# A minibinder on the loops and strands of an ExoP domain

The binder covered a surface made mostly of loops, with a few strand residues among them, on the ExoP galactose-binding-like domain-containing protein of Thermocrispum agreste. This patch offered tyrosine and proline rings, an arginine and backbone groups available for hydrogen bonding. All structures and effects on binding described here came from computation, and none was measured.

Target sequence: MGRASQAPSSGPSKASGAPGTAQAQVPQAKATSKAKPPATNGSAPRPMAVFDGTAVAPWEGYIGSADSSWSGTDLVSGTVRDGAITARIDQHGVRATWNGRGAAQVYFQSSPDLSKARDLTRFFDSDGAIVFDVVVHRPPTRETTLEVHCGYPCRTMVSIDGVLKRLEQGRQTRLTVPLACFNRNKAYQLNQEQVNTAWLVYTEGELSATFSNIRWVAKAGAGKDAISCDELG

Starting binder, 72 residues: MSRRILEIREIFERAIGFPEDFDPDRPYTDPRFMKALQTDPRVKAAAERADRVAKEEFGGNMIAFWREVFRP

Structure prediction before any mutation:
């Protein structure tokens, strides 16, 4: 169990914060008594960078593992280790290595609680995607998930190990993961109004990869470069 | 309802009750549910057990799991 960090089999971020669900603050009422906004209300949000060589506020980078009860260890330019995962930030991105001896994760989180959670519903409503570059050094040996959290156990995920196994090792490849694919996972429910973990990679197996240029991009989930949801788990 | 589900139910019932307006299909949008998860050690421990029970008894379907826990 431990403190604030979540500890599911698919891995958590740090523990959830105070409530204050964006449900009451989401402008659901925007469509009631006021005229529905015209086409300009359907304007897509600007891209939200999560990591572009450094973590982009409010997101901060961490690693975590079952061995530390998911308490989280800050990503820094020097090498850090948390149970089965070793990682660092360098000029190529976040280099992370899982040794397969236990469950571990690397992630970007705004706060371990919900105090800095973000309402990202507009990305989901505009056919958005999580877009990032990856260099696979050693392919995954077990299921590997890309996850979004809204305060553990609030989360959703897709499996990316099949995609990662097909990539040319050592070559930087851009992955465009449609946000709609997360909604197809009926086993989980994400509160899109209170996302506190924008990008999380979890596995219990071996994997070595460098991740970079992590962002949420409106409309990218409908583009021709988007990964088919059928390929994600 | 299995014994493990009943134990989890009792912990959540003690912590937040079964308010008439609680929607078991959307538990993570309820501020009482989320506050209990963040502040009550017994609720935190129950949520960690819930993950395991949902995997073992509900095939990993957390929505079906919470629906059963809060079934009237």
């Amino acid at each position: 169990m431990g403190r604030a960090s979540q500890a599911p089999s698919s891995g958590p971020s740090k523990a959830s914060g105070a409530p204050g669900t964006a449900q009451a603050q989401v402008p659901q009422a925007k469509a009631t008594s006021k005229a529905k906004p015209p086409a300009t209300n359907g304007s897509a949000p600007r891209p939200m960078a999560v990591f572009d060589g450094t973590a982009v506020a409010p997101w901060e980078g961490y690693i975590g593992s079952a061995d530390s009860s998911w308490s989280g260890t800050d990503l820094v330019s020097g090498t850090v280790r948390d149970g089965a995962i070793t990682a660092r930030i360098d000029q190529h991105g976040v280099r992370a290595t899982w040794n397969g001896r236990g469950a571990a994760q690397v992630y970007f989180q705004s706060s371990p609680d919900l105090s800095k959670a973000r309402d990202l519903t507009r990305f989901f409503d505009s056919d958005g995607a999580i877009v990032f570059d990856v260099v696979v050094h050693r392919p995954p040996t077990r299921e590997t998930t890309l996850e979004v959290h809204c305060g553990y156990p609030c989360r959703t995920m897709v499996s990316i190990d099949g995609v990662l196994k097909r990539l040319e090792q050592g070559r930087q490849t851009r992955l465009t993961v449609p946000l709609a694919c997360f909604n197809r996972n009926k086993a989980y429910q994400l509160n899109q109004e209170q996302v506190n973990t924008a990008w999380l990679v979890y596995t219990e197996g071996e994997l070595s990869a460098t991740f970079s240029n992590i962002r949420w991009v409106a409309k990218a989930g409908a583009g021709k470069d988007a990964i088919s949801c059928d390929e994600l788990g | 309802m299995s014994r493990r589900i009943l134990e989890i139910r009792e912990i959540f019932e003690r912590a937040i009750g079964f308010p008439e307006d609680f929607d078991p299909d959307r538990p993570y949008t309820d501020p009482r549910f989320m506050k209990a998860l963040q502040t009550d050690p017994r609720v935190k421990a129950a949520a960690e057990r819930a993950d395991r029970v949902a995997k073992e008894e509900f095939g990993g379907n957390m929505i079906a799991f919470w629906r059963e826990v809060f079934r009237p």

At the start, binder Y28 lay against target P153, C154 and Q189, and binder L37 also touched P153. Binder D51 formed a salt bridge with target R155, while binder N61, M62 and I63 ran along target A187 to Q189. Each step mutated the best design so far, called the reference, and was compared with it.

## Helices 2 to 4 and the loop before them

Step 1 combined K35M in binder helix 2 with P41Y in helix 3. Neither original residue had a steady contact with the target. Together, these mutations were predicted to weaken binding, and they were dropped. The variant could not be placed on the target with confidence. Lost contacts did not explain this, and the two mutations could not be judged separately.

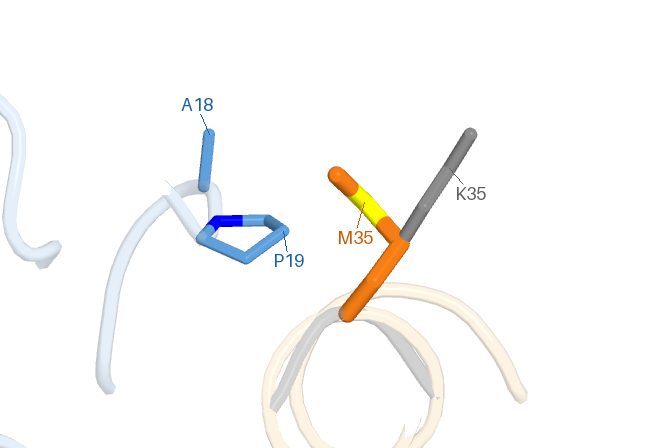
K35M near target A18 and P19, with the old side chain in gray, the new one in orange and target residues in blue. Throughout, dashed lines are the polar contacts of just the one model drawn; the text goes by what most predictions agree on, which may be fewer bonds.

Step 2 made M62F in helix 4, where the methionine packed against target Y188 and shared a backbone hydrogen bond with target A187. Against the reference, M62F likely lost on predicted binding and was set aside. No reliable pose emerged. A rigid ring may have fitted poorly where a flexible chain had let the two backbones meet.

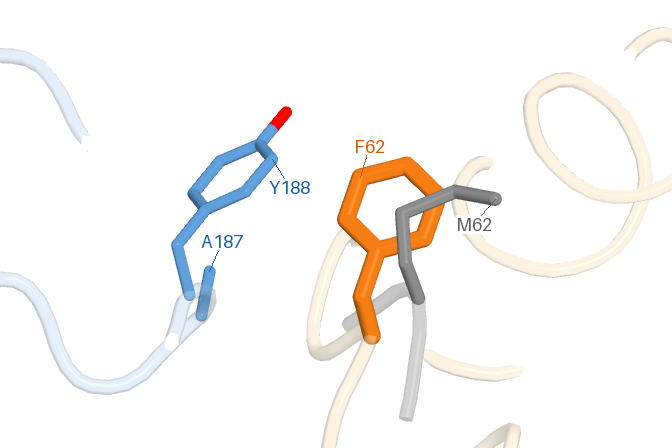
M62F beside target A187 and Y188.

Step 3 tested D51S in helix 3, replacing the aspartate that paired with target R155. Our model suggested that D51S hindered recognition of the target, so D51 stayed. The binding mode became uncertain. Serine is shorter and uncharged, and the loss of the salt bridge was the likeliest cause.

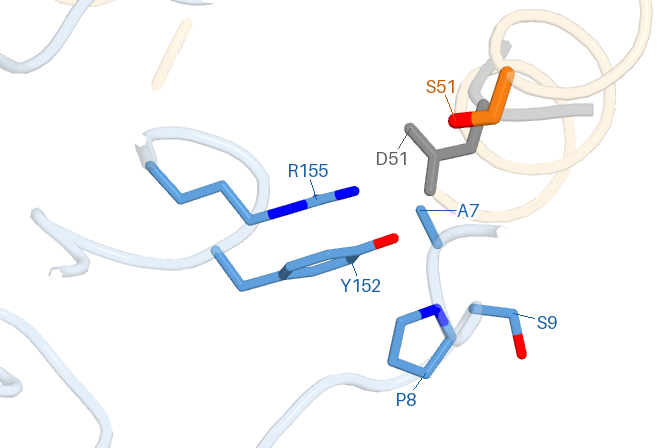
D51S with target R155, Y152 and A7 to S9.

Step 4 introduced A47G in helix 3, at an alanine that only grazed target Y152. This mutation was predicted to leave binding about as it was, and the reference was unchanged. The binder adopted a different pose, with the glycine still just brushing Y152. The methyl group apparently contributed little at this stage.

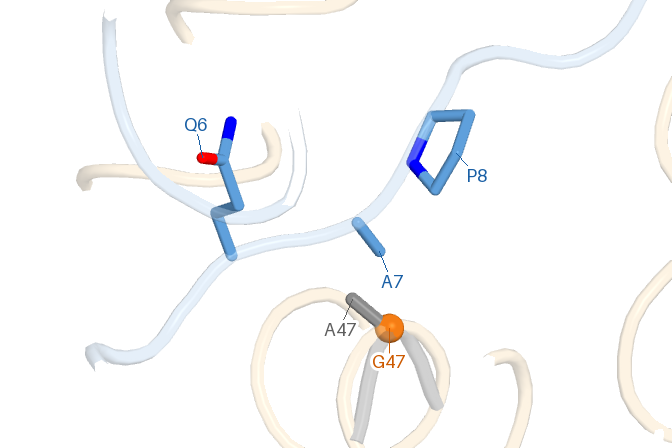
A47G near target Q6, A7 and P8.

Step 5 made P27F in the loop before helix 2, where the binder's proline had marginal contact with target Q189. P27F likely fell behind the reference in computed binding and was not kept. It gave no trustworthy pose. Proline restricts the backbone, so it may have helped shape the loop that presented binder D25 and Y28.

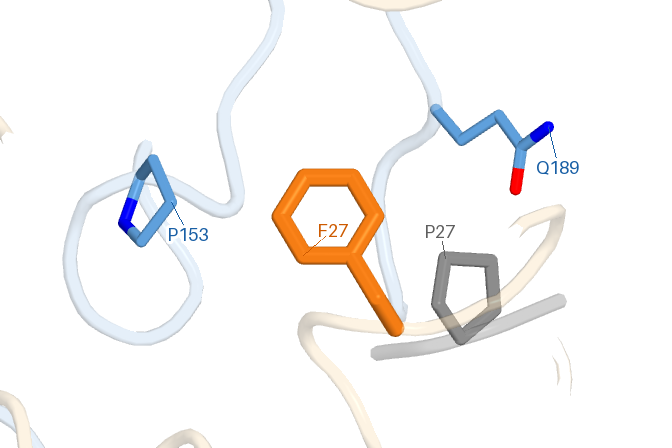
P27F near target P153 and Q189.

Step 6 tested Q38G in helix 2, whose glutamine lightly touched target A18, P19 and L114. The model indicated that Q38G impaired recognition, and the glutamine remained. The variant had no well-defined placement. Glycine offers no side chain for packing and tends to destabilize helices, and either effect could have mattered.

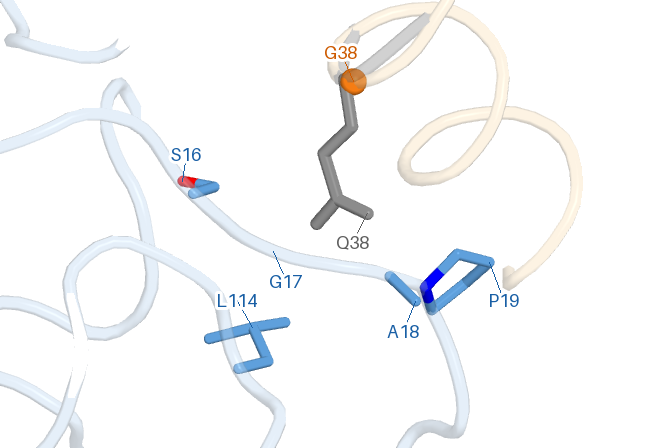
Q38G with target L114 and S16 to P19.

## Around target Y152, P153 and L114

Step 7 introduced E48F in helix 3, at a glutamate that scarcely reached target Y152. The mutation was predicted to strengthen binding, and this variant became the reference. In a shifted pose, F48 packed against target A7 and Y152, and binder D51 also settled against Y152. The benefit may have come from removing a charge beside the tyrosine as much as from adding a ring.

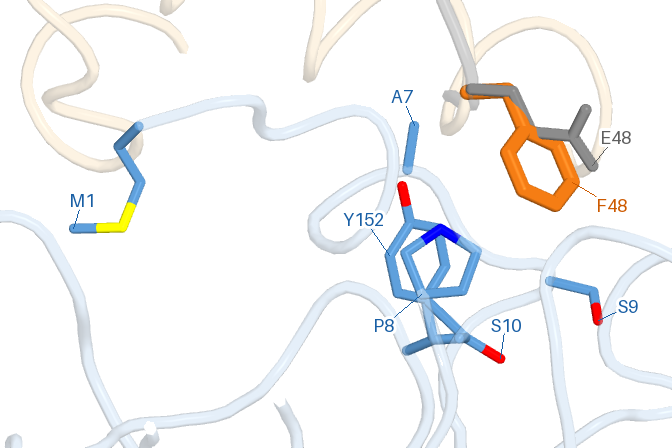
E48F with target Y152 and A7 to S10.

Step 8 paired Q38M with A64E in helix 4. By now binder Q38 packed against target D113 and L114 and hydrogen-bonded to the L114 backbone, while A64 had no steady partner. Against the reference, the pair likely won on predicted binding by a wide margin, and both mutations were carried forward.

The pose shifted, and M38 gave up the hydrogen bond but kept the packing and extended it to target G151. E64 made no lasting contact. A flexible, nonpolar side chain plausibly suited the surface around L114, although neither mutation was tested alone.

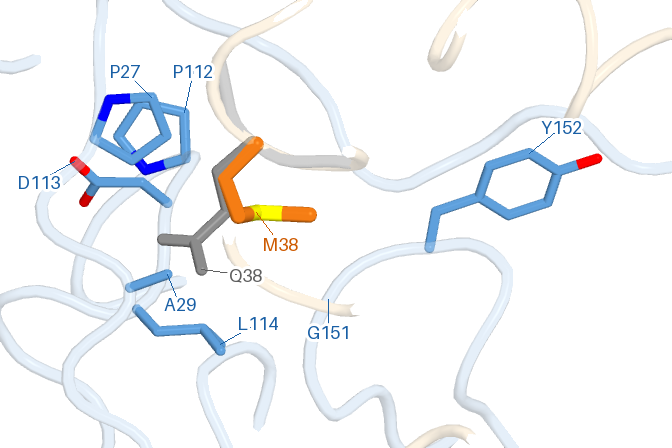
Q38M with target P112, D113, L114, G151 and Y152.

Step 9 combined Y28S and M38R. Binder Y28 packed against target P153, C154 and Q189, hydrogen-bonded to the P153 backbone and used its own backbone to bond with target N191. Binder M38 lay on target D113, L114 and G151. Our model suggested that the pair severely hindered recognition, and it was rejected. No dependable pose remained. Serine could not have covered the tyrosine's footprint, and arginine brought charge to a packing site, so either could have been responsible.

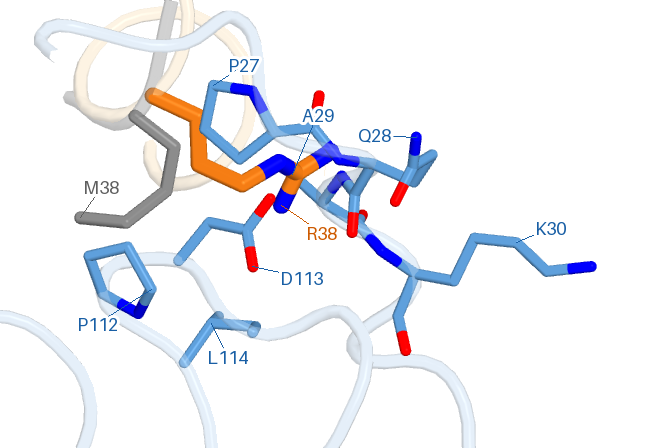
M38R near target P112, D113 and L114.

## The margins of the interface

Step 10 made K55Y in helix 3. This lysine had hydrogen-bonded to target S9 in the starting design but no longer had a steady partner. K55Y was predicted to weaken binding, so the lysine was retained. The tyrosine found no partner either, though the pose shifted and binder D51 gained a hydrogen bond to target Y152. These contacts did not account for the loss.

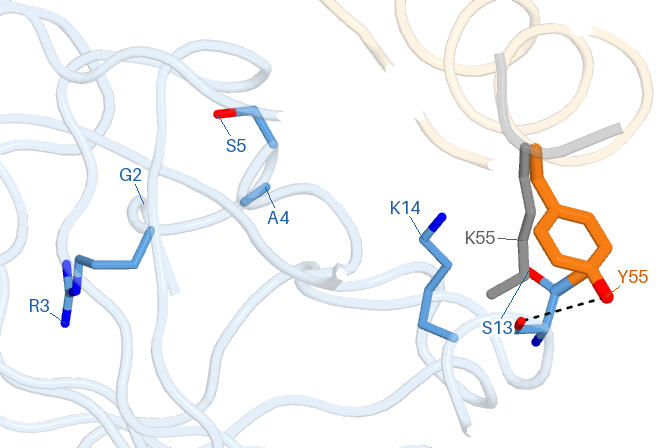
K55Y near target G2 to S5, S13 and K14.

Step 11 tested K35Y in helix 2, where the lysine still made no consistent contact. Against the reference, K35Y likely lost heavily on predicted binding and was discarded. The pose moved, and Y35 also stayed clear of steady contact, leaving no direct explanation. As in step 1, an exposed lysine had become more hydrophobic, so its charge may have mattered indirectly.

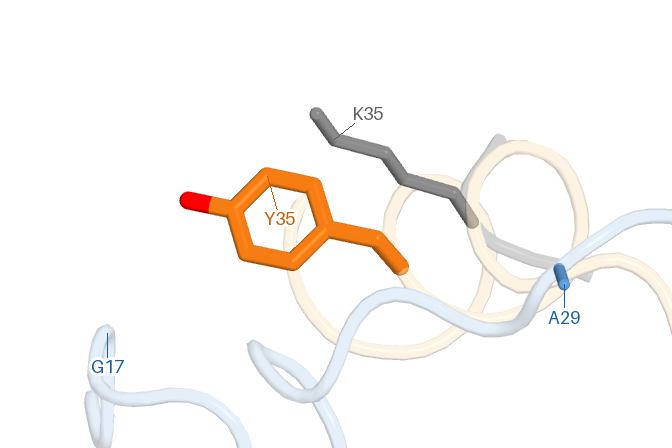
K35Y near target G17 and A29.

Step 12 introduced V69A in helix 4, at a valine with no steady target contact. The model indicated that V69A enhanced recognition, and it joined the reference. A69 did not engage the target either. Elsewhere, binder D51 gained a hydrogen bond to target Y152, and binder M62 moved its packing from target Y188 to P153. The smaller, helix-favoring alanine may have let helix 4 settle differently, but any such effect was indirect.

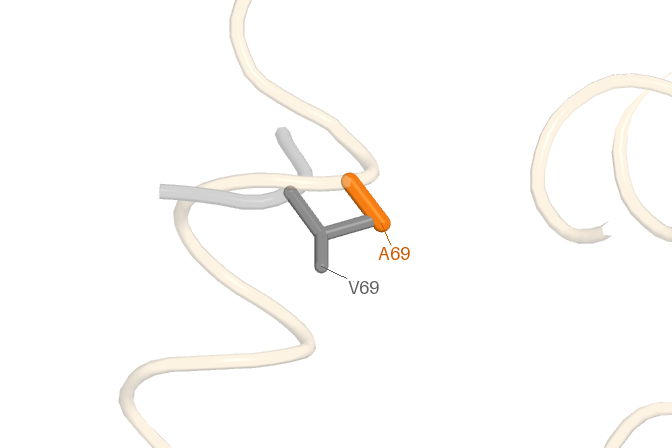
V69A, with no target residue close enough to be drawn.

Step 13 combined D25M in the loop with R52L in helix 3. Binder D25 made a backbone hydrogen bond to target Q189, and binder R52 just brushed target Q6. The two mutations were predicted to weaken binding sharply, and neither was kept. The complex could not be modelled with confidence. Both replaced a charged residue with a hydrophobic one, but their shares of the loss could not be separated.

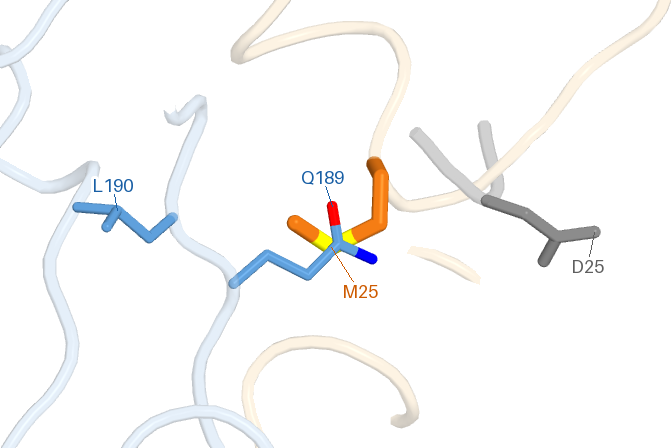
D25M beside target Q189 and L190.

Step 14 made R52Q alone, at the same arginine that grazed target Q6. Against the reference, R52Q likely tied on predicted binding, and R52 stayed. In a shifted pose, the glutamine made only glancing contact with target R3. The positive charge therefore seemed dispensable, which pointed to D25M, the leucine or their combination as the trouble in step 13.

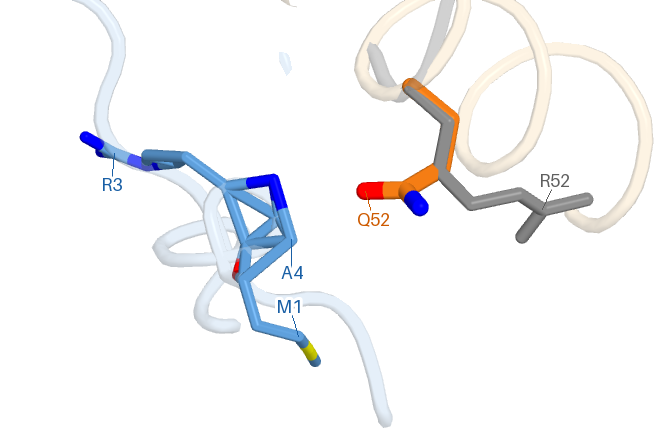
R52Q near target M1, R3 and A4.

## The target's K186 to N191 loop and the Y152 face

Step 15 paired T29H with I63T. Binder T29 hardly reached target N191, while binder I63 packed against target Y188 and Q189. Our model suggested that the pair enhanced recognition, and it became the new reference.

With a shift in pose, H29 packed against N191. T63 hydrogen-bonded to the backbone of target K186 and A187 and also made a backbone-to-backbone bond with A187. Binder M62 returned from target P153 to Y188. Threonine keeps isoleucine's branched shape but adds a hydroxyl, which plausibly suited this exposed backbone, while histidine reaches farther than threonine. The gain could be credited only to the pair.

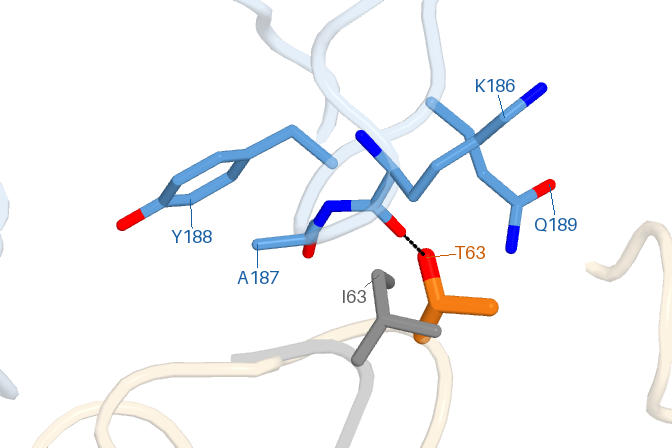
I63T along target K186, A187, Y188 and Q189.

Step 16 tested F48A, removing the ring that now lay on target P8 and Y152. The mutation was predicted to leave binding roughly unchanged, and F48 remained in the reference. The pose shifted, and the alanine only skimmed Y152. The ring thus seemed optional in this background, consistent with the idea that step 7 owed part of its gain to losing the glutamate.

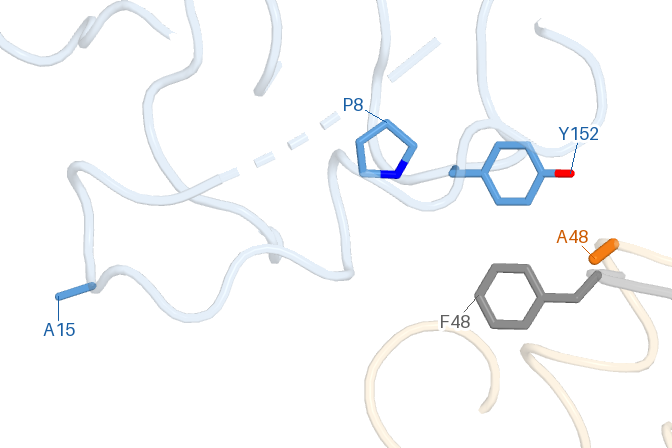
F48A with target P8, A15 and Y152.

Step 17 introduced A47H, at an alanine that by now packed against target P153. A47H likely fell far behind the reference in computed binding and was dropped. No convincing pose was found. Since glycine had been tolerated here earlier, the simplest reading was that the space beside target Y152 and P153 was too tight for a histidine ring.

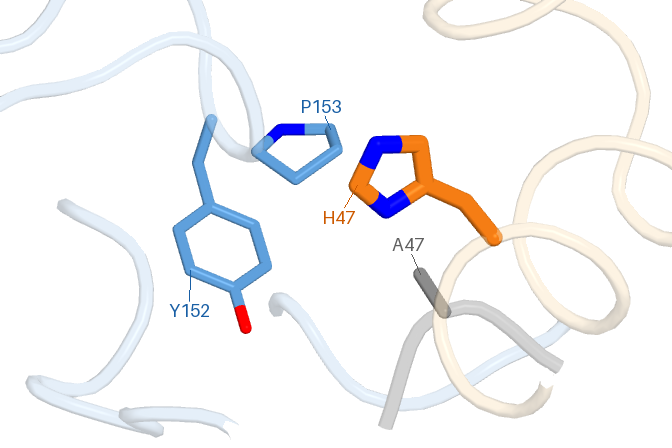
A47H facing target Y152 and P153.

Step 18 combined D25F and N61D, both in binder loops. D25 made its backbone hydrogen bond to target Q189, and N61 packed against target A187. The model indicated that the pair hindered recognition, so the reference stood. The pose shifted, but F25 kept the hydrogen bond and D61 kept the packing, so the contacts did not explain the decline. Both variants with a hydrophobic residue at binder position 25 had fared worse, though each also carried another mutation.

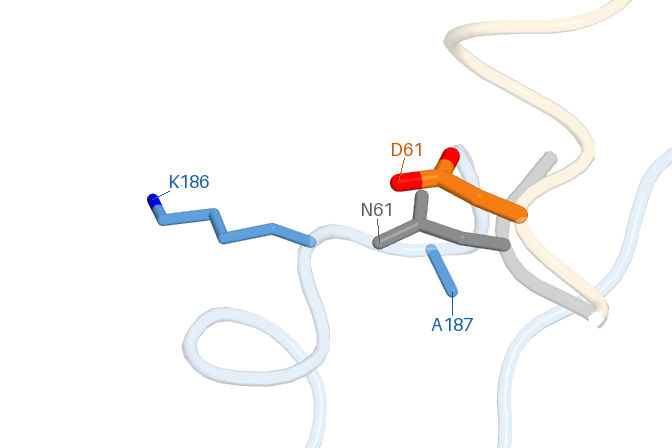
N61D beside target K186 and A187.

## The whole interface

The best design was the reference from step 15, carrying T29H, Q38M, E48F, I63T, A64E and V69A. It was predicted to bind far better than the starting design, and its interface was modelled with confidence.

Final binder: MSRRILEIREIFERAIGFPEDFDPDRPYHDPRFMKALMTDPRVKAAAFRADRVAKEEFGGNMTEFWREAFRP

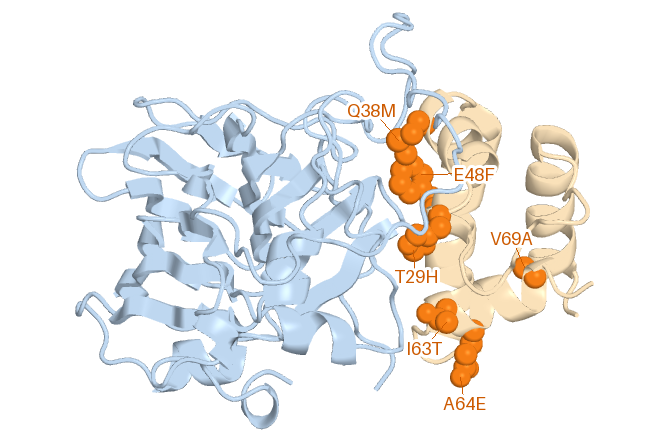
The final complex, with the target in pale blue, the binder in pale orange and side chains that differ from the start as orange spheres.

At the center of the site, the predictions favored a tyrosine at binder position 28, spanning target P153, C154 and Q189, with binder L37 also resting on P153. They favored aspartate at binder position 51, which paired with target R155 and hydrogen-bonded to target Y152. Binder position 47 suited a small side chain, and position 48 accepted phenylalanine or alanine, with phenylalanine preferred to glutamate.

On one flank, binder M34 and M38 supplied flexible, nonpolar packing against target L114. On the other, the favored design matched the target's K186 to N191 loop with backbone hydrogen bonds from binder D25, Y28, M62 and T63, a hydroxyl at position 63, and packing from H29, N61 and M62. The evidence for M38, H29 and T63 came from paired mutations.

The predictions argued against rings at binder positions 47 and 62, phenylalanine in place of P27, glycine at 38 and serine in place of D51. They also disfavored tyrosine in place of binder K35 or K55 and, less certainly, hydrophobic residues in place of D25. Even where a charged binder residue had no steady target contact, exchanging it for a large hydrophobic side chain could cost predicted binding.